The nanobody in this series covers a patch of helix and loop on a DUF4250 domain-containing protein from Bacteroidales. The patch combines methionine and aromatic side chains, exposed backbone that can take hydrogen bonds, and several charged groups. All structures and outcomes here are computed rather than measured, and real binding may differ.

Target sequence: MTLFSLRSDFFNLYLNTMELPKDPMMLYSVINMKLRDNYKSLDELCKKEDVERASIEKQLATAGFEYSPEHNKFW

Starting nanobody: QVQLVESGGGMVQPGGSLRLSCAASGFTGDVSLSAWVRRAPGKGPEWVSTIRYESGKTYYADSVKGRFTISRDNAKNTLYLQMNSLKPEDTALYYCLRFTPYYDGDDQDDIIYWGQGTQVTVSS

Predicted starting complex, target first:
Amino acid sequence: MTLFSLRSDFFNLYLNTMELPKDPMMLYSVINMKLRDNYKSLDELCKKEDVERASIEKQLATAGFEYSPEHNKFW
Amino acid sequence: QVQLVESGGGMVQPGGSLRLSCAASGFTGDVSLSAWVRRAPGKGPEWVSTIRYESGKTYYADSVKGRFTISRDNAKNTLYLQMNSLKPEDTALYYCLRFTPYYDGDDQDDIIYWGQGTQVTVSS
């Protein structure tokens, strides 16, 4: 059995590009890490990172993730 | 202890079919969804398919739509991926993932459990 955190493997790849990942699983990991560590809401994240909220939500929804304002994360 | 064990991989010719299984045991917390992710040699991970536990809704990457079907058997606590019309570009190590939507405590880190993977090789 292997127990992984998505932060270690996937996250290092995308830090090098300075762009948000296109893969929804990678995007999920990066966005939730930023919401946990740096931002109080998705709106704040999108404003500070200069990205469209609708684009983030659409890409994550293709993989079945939805934003929870109560918990400030996608799940 | 929590375990995810993938099986069902193998070698198959283009156009063939395989059915992957992911047996889960030891889970006691809430779960929101399970997914299949694959990693081809020398490449980063690629999301393949998702199934949400409460709704049963399924989601597929464009590259596998119409060819792959995700399903689960709650009585056996097992996730499946039926792969039809396989192509050489489907060659990868396939992992099942199980998502917990949040973690009690100060940090709200999600825990994503991975199996060790099952190899799928599609070649003539």

Residues are numbered sequentially along each chain, without an antibody numbering scheme. At the start, the binder's framework residues Val37, Pro45 and Trp47 cover the target's helical Met25 and Met26. The binding loop CDR2 lies along target Thr62 to Gly64, while CDR3 spans the helical Tyr28, Asn32 and Arg36 and the target's tail, from His71 to Trp75. Each variant is made from and compared with the working design, the best sequence up to that point.

The pair L33A and D110V is favored by the calculation. In CDR1, the binder's Leu33 rests on target Phe65, a contact that alanine gives up. In CDR3, Asp110 hydrogen-bonds to target Tyr28 and Asn32 and forms a salt bridge with Lys73, whereas valine sits against target Trp75. Burying a carboxylate means stripping away its water, so a nonpolar residue may suit this partly aromatic site better, although neither mutation is tested alone. Both enter the working design.

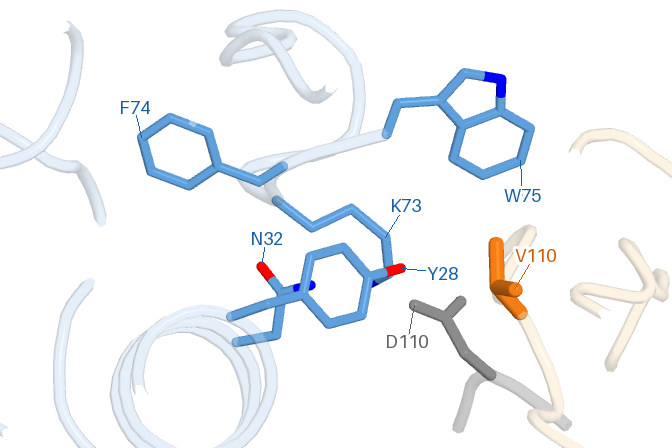
D110V beside target Tyr28, Asn32, Lys73 and Trp75, with the old side chain in gray, the new one in orange and target residues in blue. The close-ups each come from a single predicted structure, whose polar contacts are dashed; the discussion ignores those that don't recur across predictions.

With T50I and R52W, predicted binding is far weaker. Both CDR2 residues bond to the target's backbone: Thr50 to Ala63, while also touching Phe65, and Arg52 to Gly64 and Trp75. The variant has no reliable pose, so its contacts are unknown. Isoleucine lacks a hydroxyl and tryptophan cannot reproduce arginine's fan of hydrogen-bond donors, so either could undo this attachment.

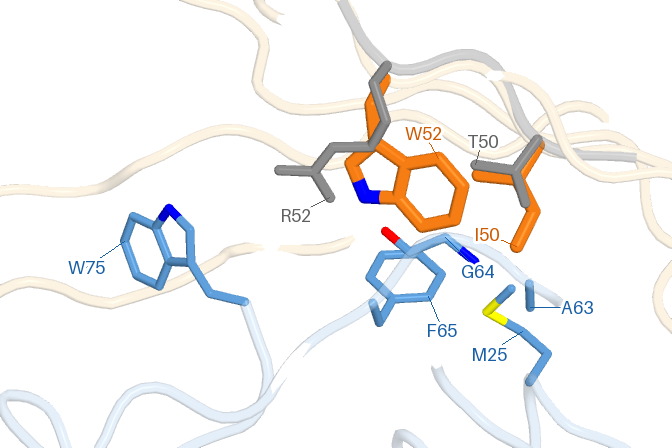
T50I and R52W laid onto the working design's pose, near target Ala63, Gly64, Phe65 and Trp75.

A variant carrying A35S and Y113L scores far below the working design. The binder's Ala35, in CDR1, has no steady target contact, and serine only grazes target Met25. In CDR3, Tyr113 lies against target Leu3, which the smaller leucine scarcely reaches. Elsewhere, binder Ala33 meets target Phe65, and binder Val110 leaves target Trp75. These modest changes do not readily explain so large a drop.

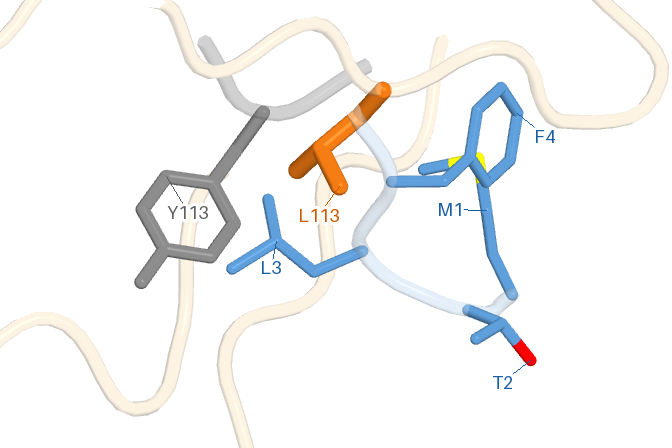
Y113L, from the variant that also carries A35S, beside target Met1, Thr2, Leu3 and Phe4.

On its own, Y113L is predicted to destabilize the complex. The leucine makes no steady contact and the binder shifts, bringing its Pro45 to target Tyr14 and its Ile111 to target Leu3. The tyrosine may therefore help seat CDR3 against the target's N-terminus. The loss is smaller than with A35S included, suggesting that the serine adds a cost of its own in that pair.

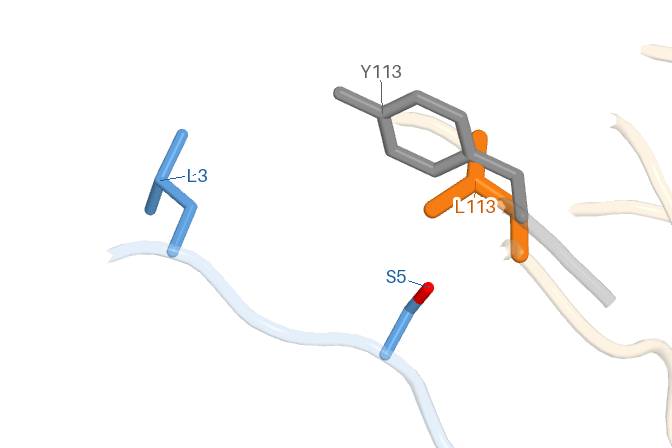
Y113L alone, with target Leu3 and Ser5.

F99I and D107R together give a higher predicted affinity. The binder's Phe99, in CDR3, sits among target Met25, Tyr28 and Phe65, and isoleucine retains the contacts with the aromatic rings. Binder Asp107 has no steady partner, while arginine just brushes target Arg36. A compact aliphatic group may fit the hydrophobic cluster more comfortably, or the loop may benefit from its altered charge; the contacts do not settle which. Both mutations are carried forward.

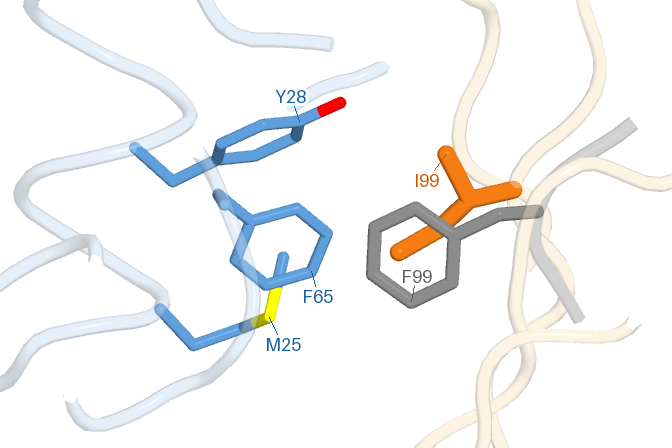
F99I among target Met25, Tyr28 and Phe65.

The combination of T50V and Y59K is strongly disfavored by the calculation. No dependable pose emerges. Valine has threonine's shape but lacks the hydroxyl that bonds to target Ala63. Lysine replaces the binder's Tyr59, a CDR2 ring lying over target Ala63 and Gly64, with a flexible charged chain that probably covers these small residues poorly.

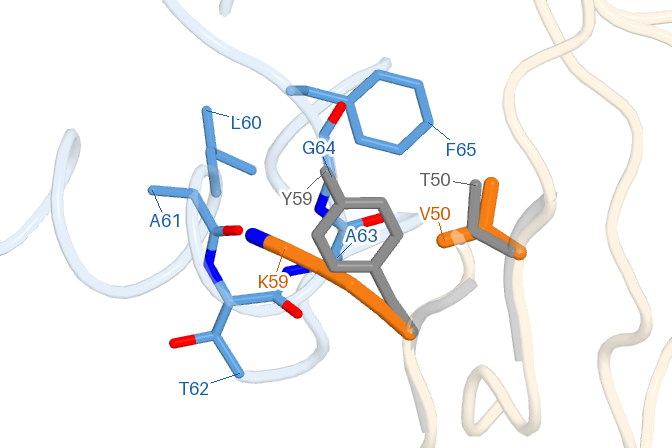
T50V and Y59K placed on the working design's pose, along target Leu60 to Phe65.

At the same positions, T50N and Y59Q make predicted binding much weaker. Again the binder cannot be placed with confidence. Both amides can form hydrogen bonds, so polarity alone seems insufficient beside target Ala63 and Gly64. The exact reach of the threonine hydroxyl, the flat face of the tyrosine, or both may matter.

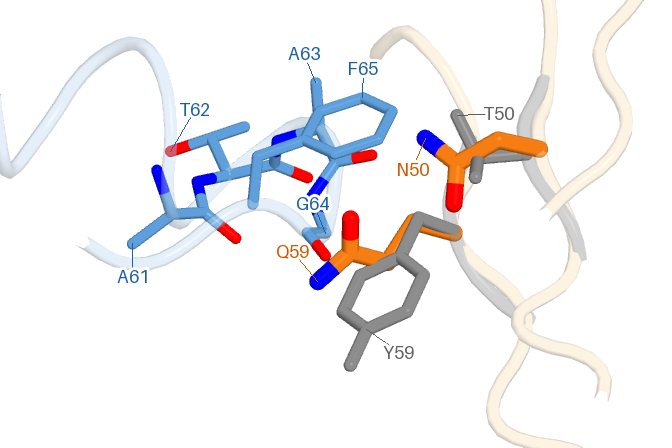
T50N and Y59Q overlaid on the working design's pose, beside target Ala61 to Phe65.

Pairing R52W with Y59I lowers predicted affinity sharply. With no trustworthy pose, the explanation rests on what is removed: the arginine that bonds to the backbone of target Gly64 and Trp75, and the ring over target Ala63 and Gly64. These hydrophobic replacements apparently do not compensate.

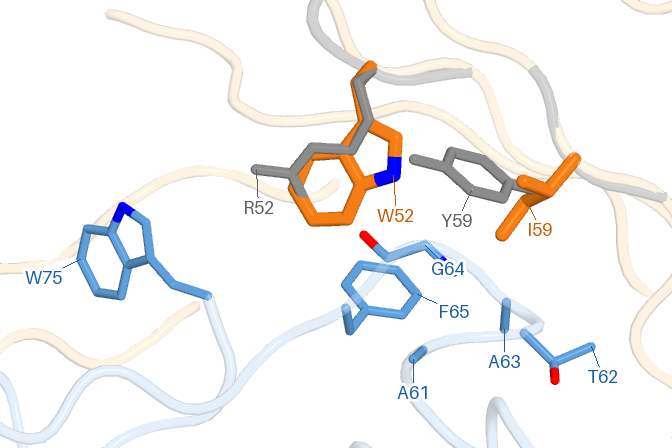
R52W and Y59I on the working design's pose, with target Ala63, Gly64, Phe65 and Trp75.

The CDR3 mutations I111P and I112V score below the working design. The binder's Ile111 only skims target Leu3, and proline loses that touch, while Val112 keeps the isoleucine's contact with target Tyr28. The pose moves: binder Trp47 gains target Thr62, but binder Gln108 parts from target His71 and Trp75, and binder Asp109 loses its salt bridge to target Lys73. Proline restricts the backbone and may reshape the loop, disturbing contacts several residues away.

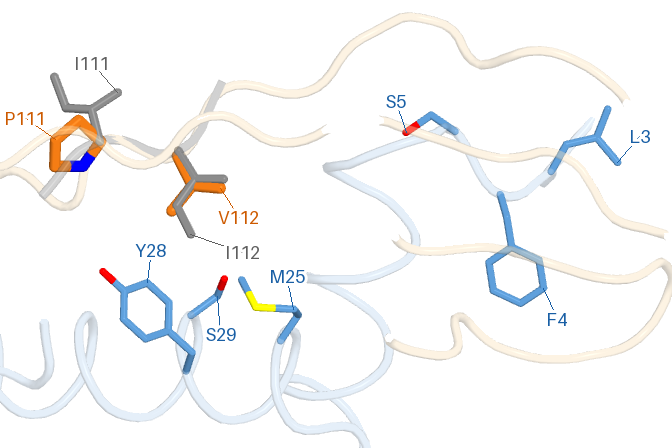
I111P and I112V near target Leu3, Met25, Tyr28 and Ser29.

Predicted binding is weaker with D109I. In the working design, the binder's Asp109 forms salt bridges with target Arg36 and Lys73. Isoleucine still leans on Arg36 but cannot offset its charge, and binder Thr50 also loses touch with target Phe65. This single mutation suggests that an acidic residue suits the basic part of the site.

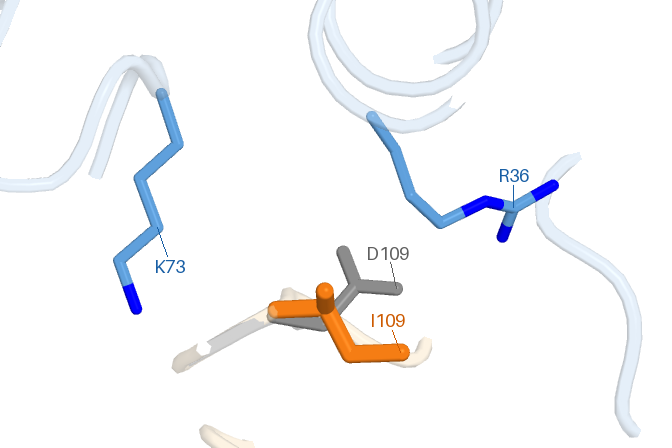
D109I with target Arg36 and Lys73.

R52D is predicted to destabilize the complex severely. Aspartate is short and negative, unable to donate the hydrogen bonds that arginine offers the backbone of target Gly64 and Trp75, and no convincing pose remains. Because nothing else is mutated, this variant shows directly that the prediction depends on binder position 52.

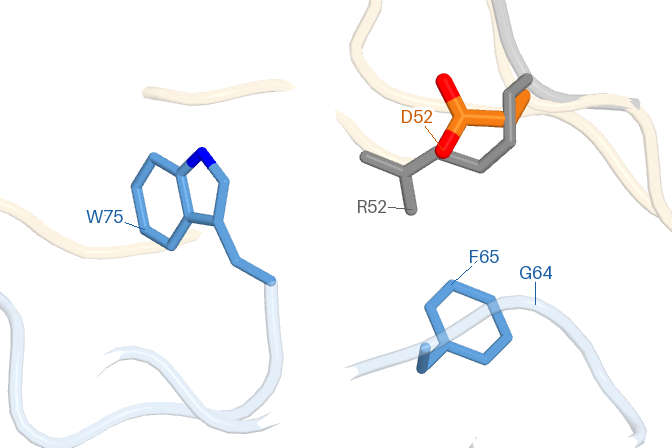
R52D set onto the working design's pose, next to target Gly64, Phe65 and Trp75.

When R52G is combined with I112Y, predicted affinity is far lower. Glycine removes the side chain that reaches the target's backbone, and tyrosine adds bulk where binder Ile112 meets target Tyr28. The pose is too uncertain to interpret. Losing the arginine could be enough, so little can be concluded about the tyrosine.

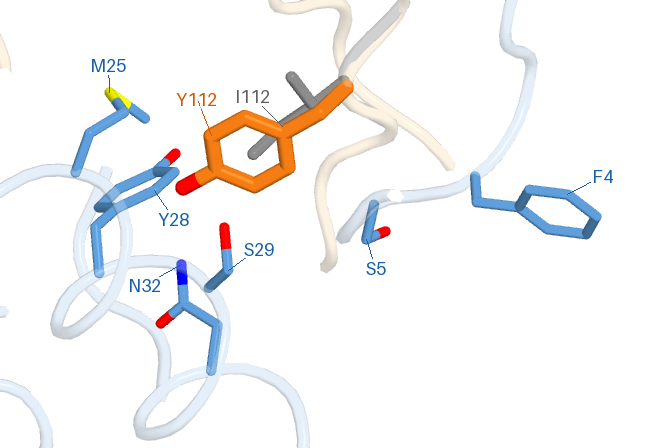
I112Y superimposed on the working design's pose, near target Met25, Tyr28, Ser29 and Asn32.

Q108I with I112V scores about level with the working design, which is retained. The binder's Gln108 lies against target His71 and Trp75, whereas isoleucine makes only glancing contact with His71 and Lys73. Binder Val112 barely reaches target Tyr28. Unless these mutations offset each other, both are tolerated, which points to proline as the likelier cause of the loss with I111P and I112V.

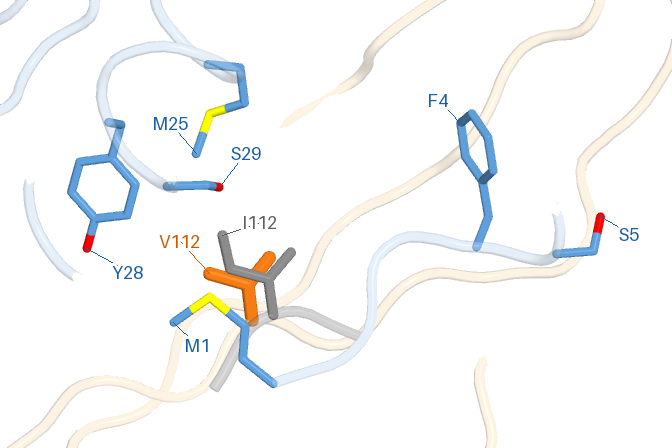
I112V with target Phe4, Met25, Tyr28 and Ser29.

The calculation strongly disfavors I112H with Y113F. Histidine only brushes target Tyr28 and Ser29, and phenylalanine fails to keep the tyrosine's contact with target Leu3. The binder shifts and its Thr100 gains a backbone hydrogen bond to target Lys73, but its Thr50 leaves target Phe65 and its Gln108 leaves target His71 and Trp75. A polar ring at 112 or the missing hydroxyl at 113 could be responsible.

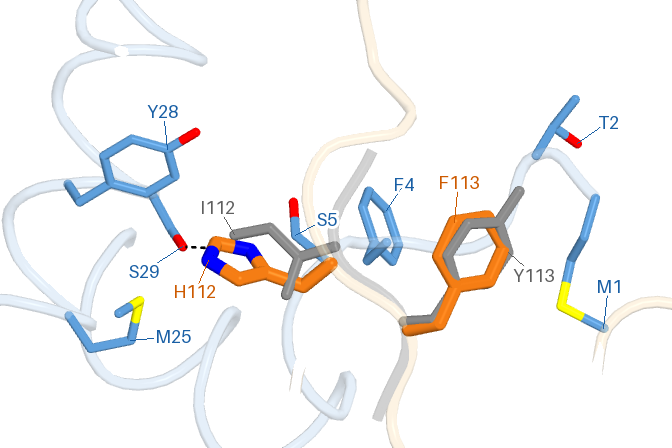
I112H and Y113F beside target Met1, Phe4, Tyr28 and Ser29.

R52K and I111P yield much weaker predicted binding. Lysine preserves the hydrogen bonds to the backbone of target Gly64 and Trp75 and touches Phe65, while binder Ala33 and Trp47 gain target Phe65 and Thr62, respectively. In CDR3, however, the light touch of position 111 on target Leu3 disappears, Gln108 loses target His71 and Trp75, and Asp109 loses target Lys73. The same losses accompany the earlier proline variant, which implicates I111P, though lysine may add to the cost.

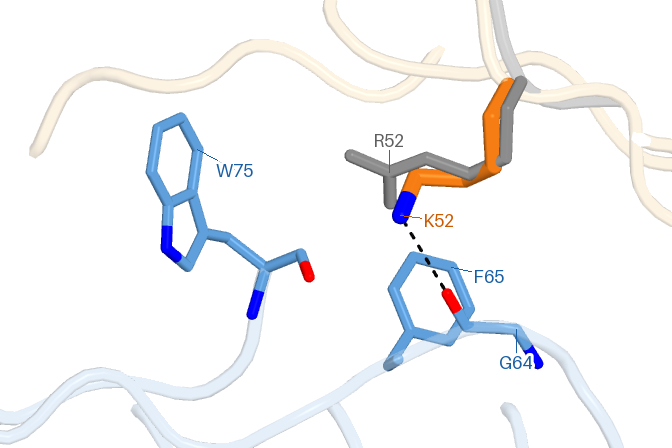
R52K with target Gly64, Phe65 and Trp75.

V110M is predicted to stabilize the complex. The binder's Val110 by now contacts target Tyr28 and Trp75, and methionine instead lies against Lys73 and Trp75. Its longer, flexible side chain may fit better along the lysine's hydrocarbon stem and the indole ring. Neighbors adjust too: binder Arg107 gains a salt bridge to target Asp37, and binder Gln108 gains packing and a backbone hydrogen bond with target Lys73, which loses its salt bridge to binder Asp109. The benefit may thus be spread across the loop. Met110 joins the working design.

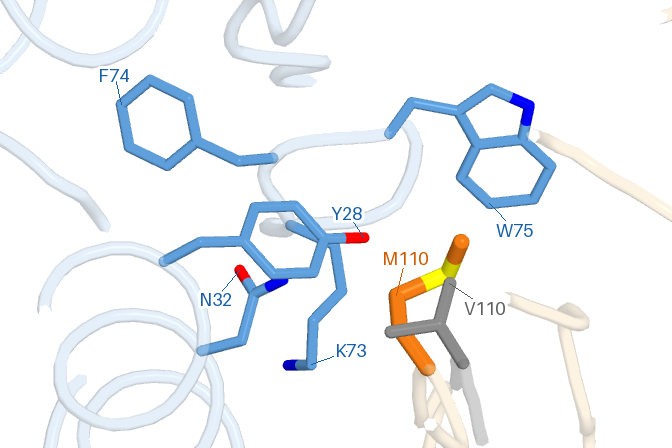
V110M among target Tyr28, Asn32, Lys73 and Trp75.

With Y59T and P101T, the variant scores far below the working design. Threonine offers less surface than the binder's Tyr59 to target Ala63 and Gly64, and in CDR3 it replaces the rigid Pro101 that rests on target Trp75. No reliable pose is found, and either change could account for that.

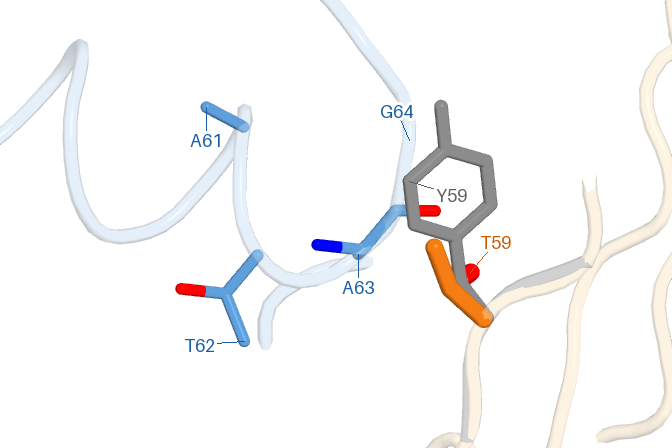
Y59T mapped onto the working design's pose, beside target Ala61 to Gly64.

Predicted affinity is much lower for Y59F together with I112Y. Phenylalanine still covers target Ala63 and Gly64, and tyrosine still meets target Tyr28. Target Lys73 regains its salt bridge with binder Asp109 and loses its packing with binder Gln108. The contacts leave the size of the drop unexplained; the missing hydroxyl at 59 and the extra bulk at 112 are both candidates.

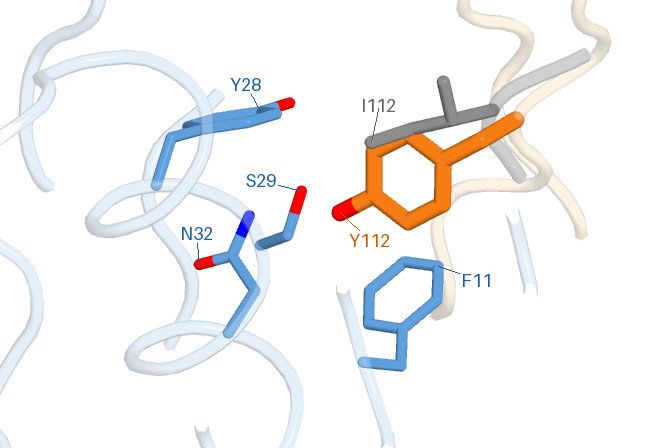
I112Y with the previous binder laid onto the new pose, near target Phe11, Tyr28, Ser29 and Asn32.

The best design overall carries L33A, F99I, D107R and D110M, with the methionine reached by way of valine. It scores far above the start, and its interface is predicted with confidence.

Final sequence: QVQLVESGGGMVQPGGSLRLSCAASGFTGDVSASAWVRRAPGKGPEWVSTIRYESGKTYYADSVKGRFTISRDNAKNTLYLQMNSLKPEDTALYYCLRITPYYDGDRQDMIIYWGQGTQVTVSS

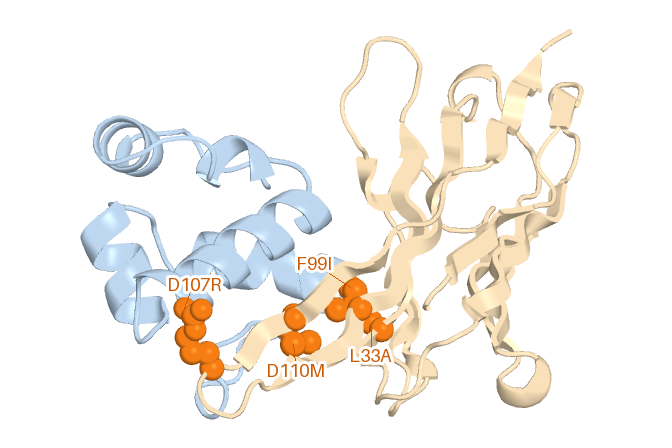
The whole final complex, with the target in pale blue, the binder in pale orange and the side chains that differ from the start as orange spheres.

For this target, the predictions favor a binder that holds exposed backbone with CDR2. The clearest case is Arg52, bonding to target Gly64 and Trp75. Beside it, Thr50 offers a hydroxyl to target Ala63 and Tyr59 lays a ring over Ala63 and Gly64, though these binder positions are only tested in paired mutations. Nonpolar side chains cover the helical face: framework Val37, Pro45, Trp47 and Trp114 over the target's Met25 and Met26, Leu97 on Met25, Ile99 among Met25, Tyr28 and Phe65, and a modest aliphatic residue at 112 against Tyr28.

Elsewhere in CDR3, the predictions favor methionine at 110, alongside Pro101 and Gln108 on target Trp75, and complementary charges, with Asp109 facing target Arg36 and Arg107 facing target Asp37. They argue against replacing the CDR2 contact residues or removing the charge at 109. Variants with proline at 111, a ring at 112 or a substitute for Tyr113 are also disfavored, even though that tyrosine makes no steady contact in the final model.